# Side-chain edits to a minibinder against a phasin domain-containing protein

The binder covered a helical surface of the target, a phasin domain-containing protein, where aromatic and small nonpolar residues lay between polar and charged ones. The 63-residue starting design met this surface with two helices.

Target sequence: MYNNEMTKKMIKAHKASFENGFNAVVMLQEHTVKAVDNVMKQLPWIPAESRSIINDWHGIYKKYTGDFKEAASENYSRLEKMLTSGIDVLKATKQ

Starting binder sequence: SPEKEKRKIAVLIAAAALLPTALKLLDRLEKSGDDGDDTIKLKENVRNFIVGIKLTVYFEEND

A model of the two together, with the target as the first chain:
Amino acid sequence: MYNNEMTKKMIKAHKASFENGFNAVVMLQEHTVKAVDNVMKQLPWIPAESRSIINDWHGIYKKYTGDFKEAASENYSRLEKMLTSGIDVLKATKQ
Amino acid sequence: SPEKEKRKIAVLIAAAALLPTALKLLDRLEKSGDDGDDTIKLKENVRNFIVGIKLTVYFEEND
């Protein structure tokens, strides 16, 4: 059987690392969108519709990735429960 | 149930949006040659994020 305190610490550490990685990826995407928008502002032949499309896409991206982050948080809670109840869930996560 | 299928599809769409960017970021970090502490930690965080994506997809597929 796994030590419950060690198991909780391991899951918390991985969740924290996941969240930091998520933030890095999302921040990279946000920086990219802002850089593209800034370049497009300086090129007057580019239609306003093109910038609107990018902004709409970015809104959809933020919603779906935000919902994903919430789903992942729920799954870390499930993982904690499964491991602290003695279930060997690590065999189910193939890496 | 229809709600479970909708959630499963949404998770797969989000994973498809996130995984390529995470893999590209990891590839660029590995090619940078930067061995600074911040870069090492960022690589680890991105690797664990990729693992977390796979884990989340697994739970939704087997739920």

None of these binders was made or assayed, and all structures and outcomes were computed. Each variant was built on and compared with the running best, initially the starting design.

## N48H

Binder Asn48, in helix 2, lay against target His14 and Ser17 and hydrogen-bonded to the serine. Histidine here was predicted to hurt binding greatly. It kept the bond but lost the His14 contact, and its larger ring may have fitted poorly.

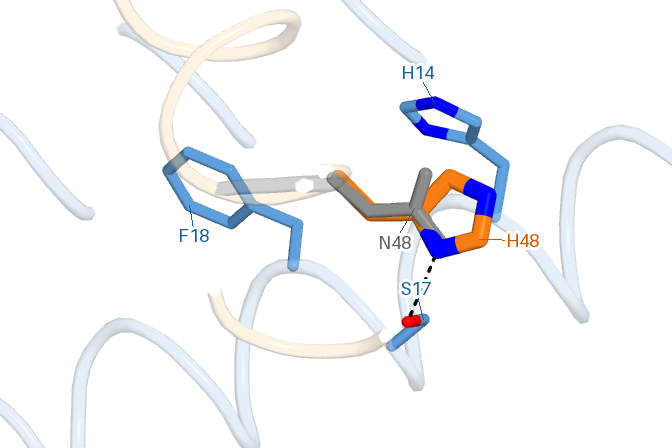
N48H near target His14, Ser17 and Phe18, with the old side chain gray, the new one orange and target residues blue. The close-ups each come from a single predicted structure, whose polar contacts are dashed; the discussion ignores those that don't recur across predictions.

## I13N + E60L + D63A

Binder Ile13 in helix 1 touched target Tyr64, Glu60 in helix 2 grazed target Asn75 and Arg78, and loop residue Asp63 formed a salt bridge with that arginine. The predicted outcome against the running best was a large loss, with no reliable binding pose. Losing both nonpolar packing and a charge pair may have contributed.

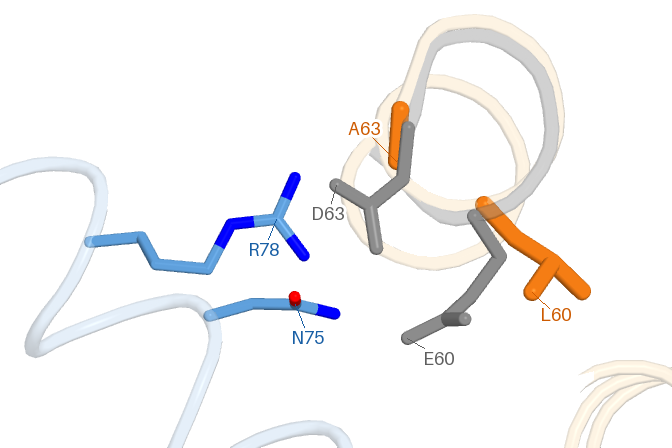
E60L + D63A beside target Asn75 and Arg78.

## I13S + F49L + F59V

Binder Ile13 contacted target Tyr64. In helix 2, Phe49 sat among target Phe18, Gly21, Phe22 and Val25, and Phe59 met target Asn75, Leu79 and Met82. Together, the edits sharply decreased predicted affinity, and the binder could not be placed confidently. All three shrank side chains, probably reducing buried nonpolar surface.

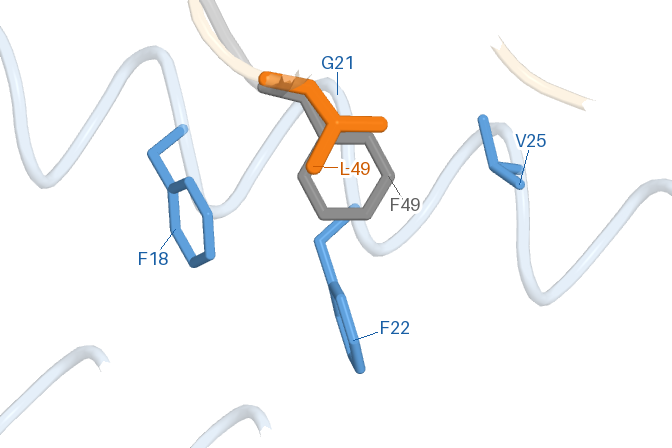
F49L among target Phe18, Gly21, Phe22 and Val25.

## L25D + F49Q + E60P

Binder Leu25 in helix 1 rested on target Leu28, Phe49 covered the patch around target Gly21, and Glu60 was peripheral. This variant would be expected to bind far more weakly than the running best. No dependable pose emerged. Polar groups on nonpolar surface and a proline within a helix were both plausible causes.

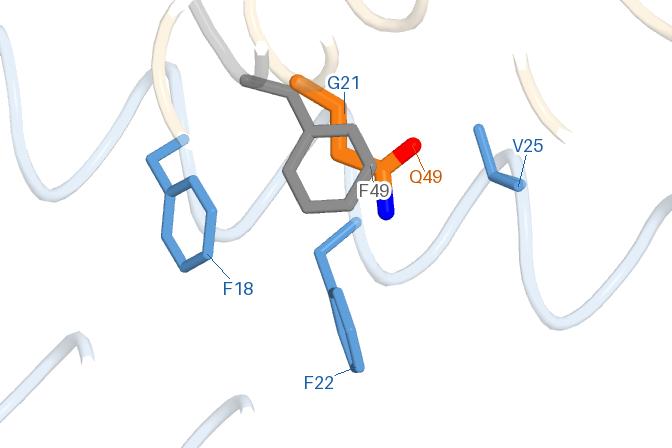
F49Q among target Phe18, Gly21, Phe22 and Val25.

## V11I

Binder Val11, in helix 1, leaned on target Phe68. With V11I, modelled binding came out stronger, and the edit was carried forward. Isoleucine kept Phe68 and also reached target Ala71, suggesting that its extra carbon filled available space.

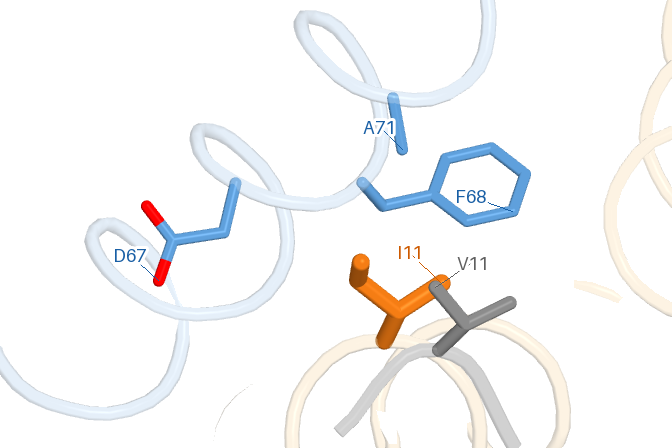
V11I beside target Asp67, Phe68 and Ala71.

## L18N

Binder Leu18, in helix 1, lay against target Thr65 and Phe68. L18N improved predicted affinity and was retained. Asparagine hydrogen-bonded to target Tyr61 and Thr65, while binder Thr21 gained a bond to target Gln29. The amide apparently suited the nearby hydroxyl groups better than a hydrocarbon did.

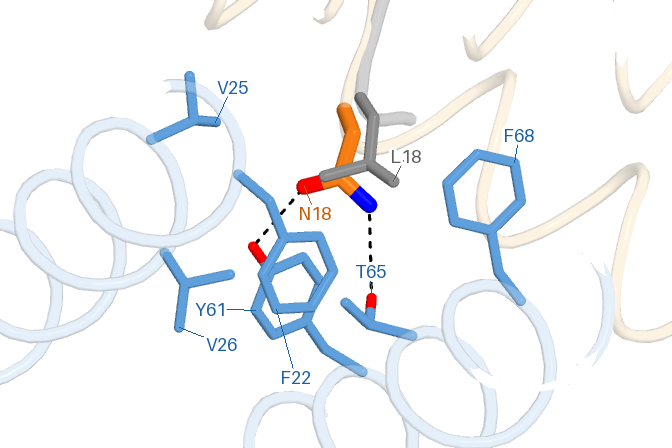
L18N near target Tyr61, Thr65 and Phe68.

## T56N + F59M + E60I

In helix 2 of the running best, Thr56 touched target Phe68 and Ala71, Phe59 touched target Asn75, and Glu60 skimmed target Ala71 and Asn75. The combination was predicted to help binding and became the running best.

Binder Asn56 contacted target Phe68, Ala72 and Tyr76, with hydrogen bonds to Asn75 and Tyr76. Binder Met59 stayed on target Asn75, and Ile60 covered target Phe68 and Ala71. Binder Arg7 switched its salt bridge from target Glu74 to Asp67. Both hydrogen bonding and packing may have helped, but this variant could not separate them.

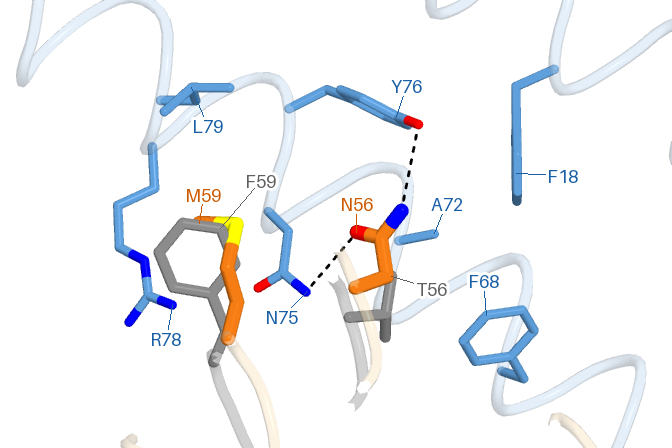
T56N + F59M near target Phe68, Ala72, Asn75 and Tyr76.

## N45M

Binder Asn45, in helix 2, hydrogen-bonded to target Ser17 and touched target Asn20. The computed outcome for N45M was a large loss. Methionine kept the Asn20 contact but could not replace the hydrogen bond, the likely source of the penalty.

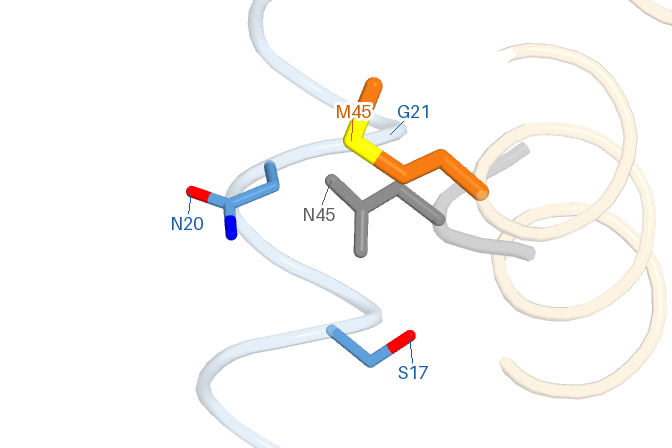
N45M beside target Ser17, Asn20 and Gly21.

## A22P

Binder Ala22, in helix 1, sat against target Val25. A22P greatly decreased predicted affinity. Proline made no stable target contact, and neighbouring binder Thr21 lost target Val25, Leu28 and Gln29. Lacking a backbone amide hydrogen, proline probably distorted the helix.

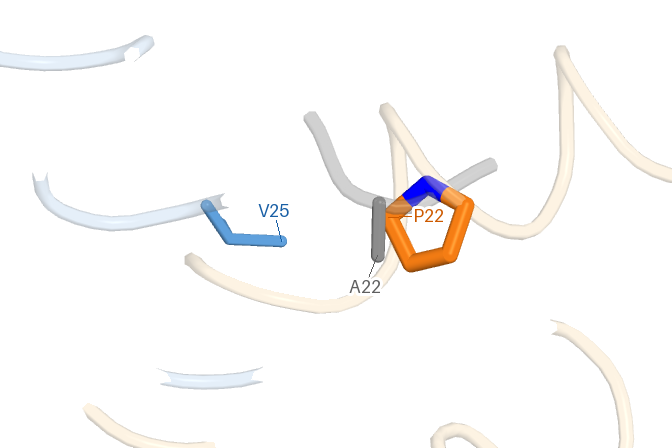
A22P beside target Val25.

## T21I

Binder Thr21, in helix 1, touched target Val25 and Leu28 and hydrogen-bonded to Gln29. One would expect the T21I variant to bind about as tightly as the running best, and it was not retained. Isoleucine contacted target Val25, Gln29 and Tyr61, so packing may have offset the lost bond.

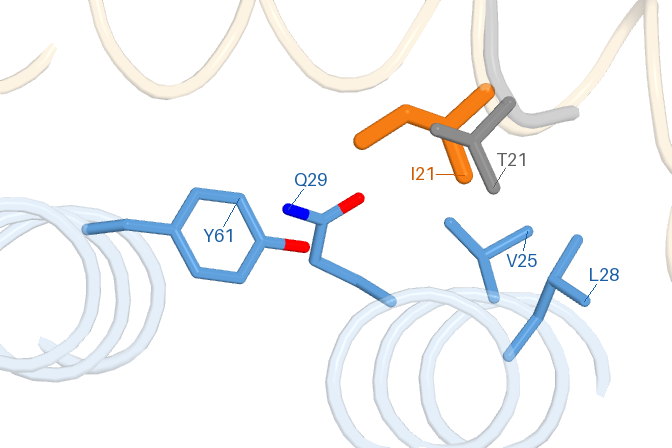
T21I among target Val25, Leu28, Gln29 and Tyr61.

## V51A

Binder Val51, in helix 2, only brushed target His14. With V51A, modelled binding came out weaker than for the running best. Alanine had no persistent target contact, and the contacts did not readily explain the decline.

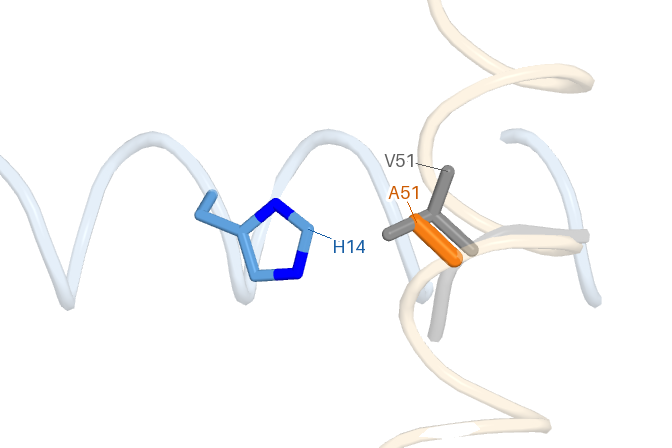
V51A near target His14.

## N45L

This edit replaced binder Asn45, the partner of target Ser17 and Asn20, with similarly sized leucine. It severely weakened predicted affinity and left no reliable pose. Together with N45M, this suggested that the position needed its polar amide.

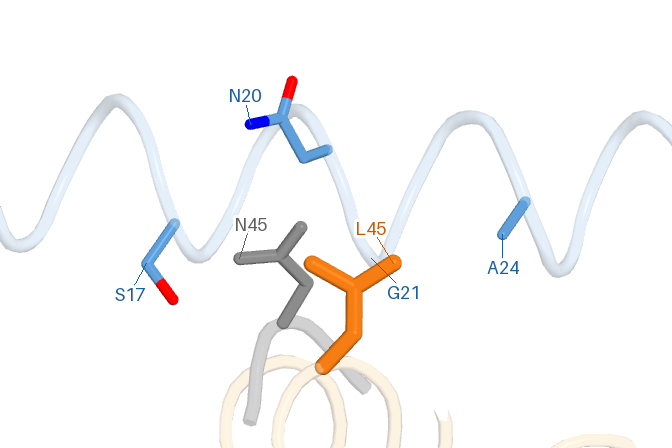
N45L near target Ser17, Asn20, Gly21 and Ala24.

## N18Q + N56T + M59F

Binder Asn18 hydrogen-bonded to target Tyr61, Asn56 bonded to target Asn75 and Tyr76, and Met59 touched target Asn75. Lengthening the first and reverting the other two was predicted to hurt binding greatly. Binder Gln18 bonded to target Thr65 instead, Thr56 kept the bond to target Asn75 but lost Tyr76, and Phe59 added target Arg78 and Met82. The lost tyrosine bonds may have mattered, although no edit was isolated.

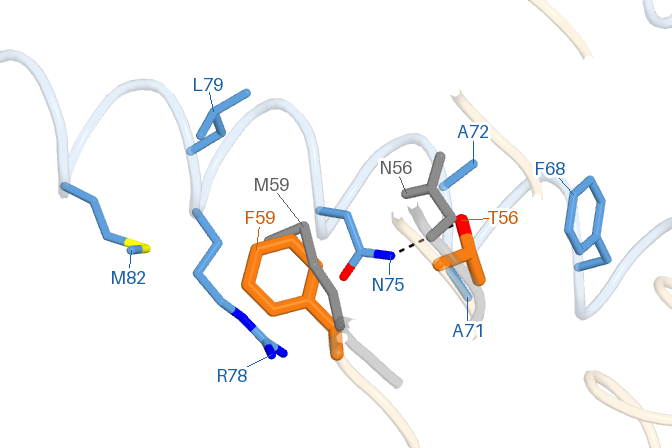
N56T + M59F near target Phe68, Asn75, Arg78 and Met82.

## N56I

Binder Asn56 combined packing around target Phe68 and Ala72 with hydrogen bonds to target Asn75 and Tyr76. Relative to the running best, the predicted result of N56I was a large loss. Isoleucine still touched Phe68 and Ala72 but formed neither bond, implying that packing alone was insufficient here.

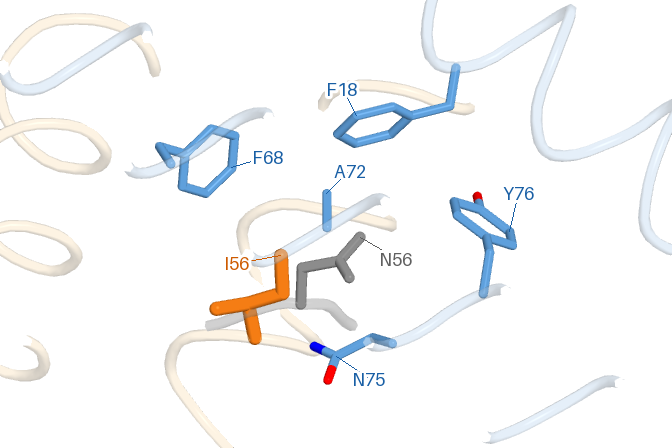
N56I among target Phe68, Ala72, Asn75 and Tyr76.

## I11H

Binder Ile11 lay against target Asp67 and Phe68. I11H sharply decreased computed affinity. Histidine touched target Phe68 and Ala71, but binder Arg7 lost its bridge to target Asp67, and binder Asn56 lost its bond to target Tyr76. The polar ring may have shifted how the binder sat.

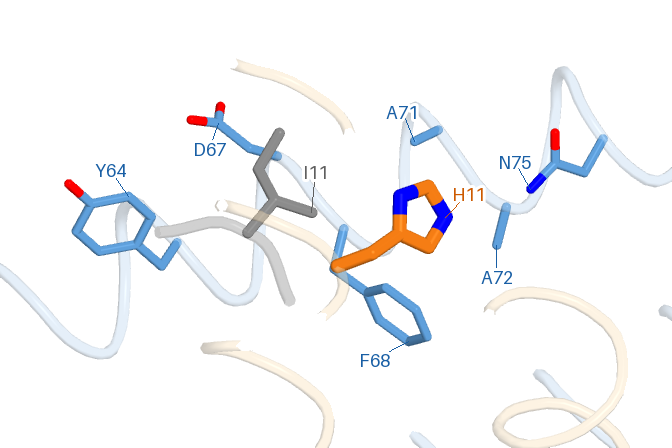
I11H beside target Asp67, Phe68 and Ala71.

## E44R

Binder Glu44, in helix 2, made only glancing contact with target Ser17. The E44R variant would be expected to bind about as tightly as the running best, which stayed unchanged. Arginine was equally peripheral, probably explaining why charge reversal mattered little.

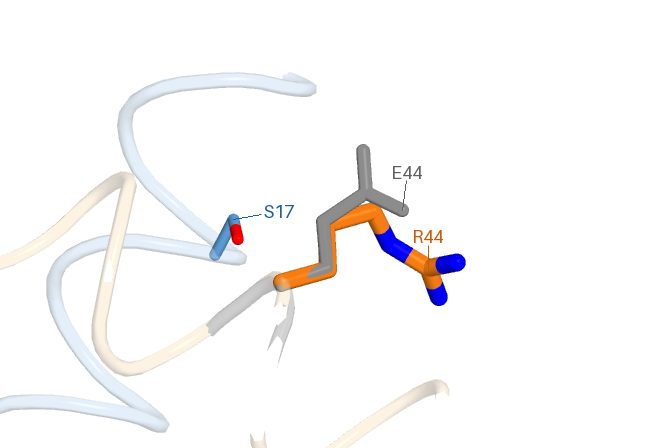
E44R near target Ser17.

## M59F

Binder Met59 rested on target Asn75. With phenylalanine restored, predicted binding came out weaker. The ring additionally reached target Arg78, Leu79 and Met82, but helix 1 contacts rearranged, with binder Arg7 returning to target Glu74. Flexible methionine may have let the binder seat better despite touching less.

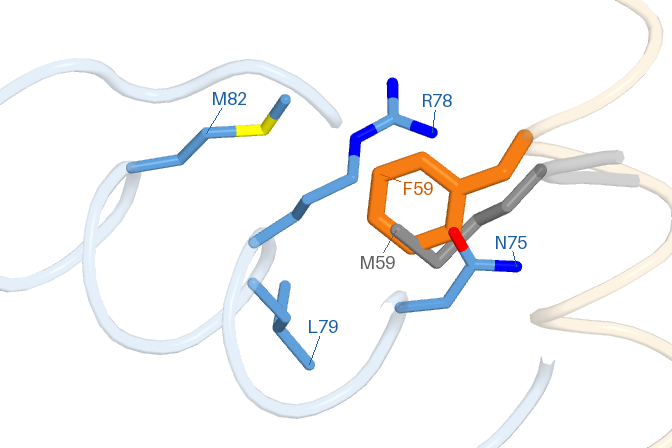
M59F among target Asn75, Arg78, Leu79 and Met82.

## N18S + L25E + N45R

Binder Asn18 and Asn45 hydrogen-bonded to target Tyr61 and Ser17, respectively, and binder Leu25 covered target Leu28. The edits greatly weakened predicted affinity, and no confident placement was found. Losing Asn45 was a plausible contributor given the single edits there, as was placing a charge against Leu28.

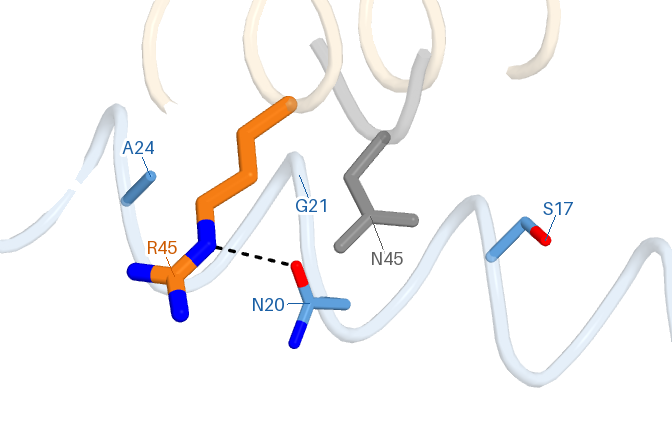
N45R near target Ser17, Asn20, Gly21 and Ala24.

## Final design and what the predictions favored

The overall best design carried V11I + L18N + T56N + F59M + E60I. It was predicted to bind far better than the starting design, with a confidently modelled interface.

Final binder sequence: SPEKEKRKIAILIAAAANLPTALKLLDRLEKSGDDGDDTIKLKENVRNFIVGIKLNVYMIEND

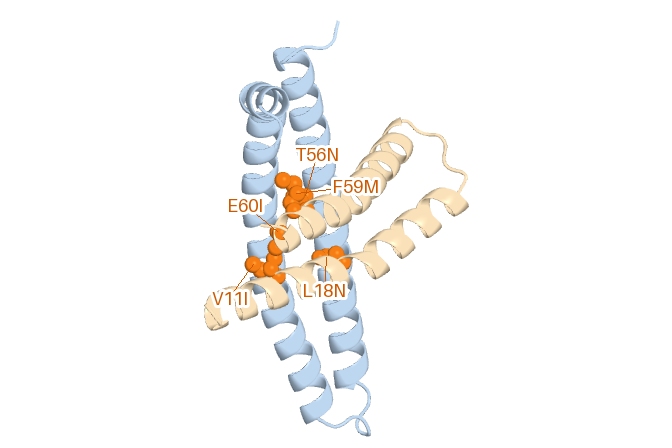
The final complex, with the target pale blue, the binder pale orange and side chains that differ from the start shown as orange spheres.

The predictions favored nonpolar packing combined with well-placed asparagines. Binder Ile11, Ile53 and Ile60 gathered around target Phe68, with isoleucine preferred to valine or histidine at position 11. Binder Phe49 covered the patch around target Gly21, and binder Leu25 covered target Leu28, although neither was edited alone. Asparagine was favored at binder position 18 facing target Tyr61, at 45 and 48 facing target Ser17, and at 56 facing target Asn75 and Tyr76. Methionine was preferred to phenylalanine at binder position 59.

The predictions tolerated isoleucine at binder position 21 and arginine at 44. They disfavored nonpolar replacements at 45 and 56, histidine at 11 and 48, proline at 22, and alanine at 51.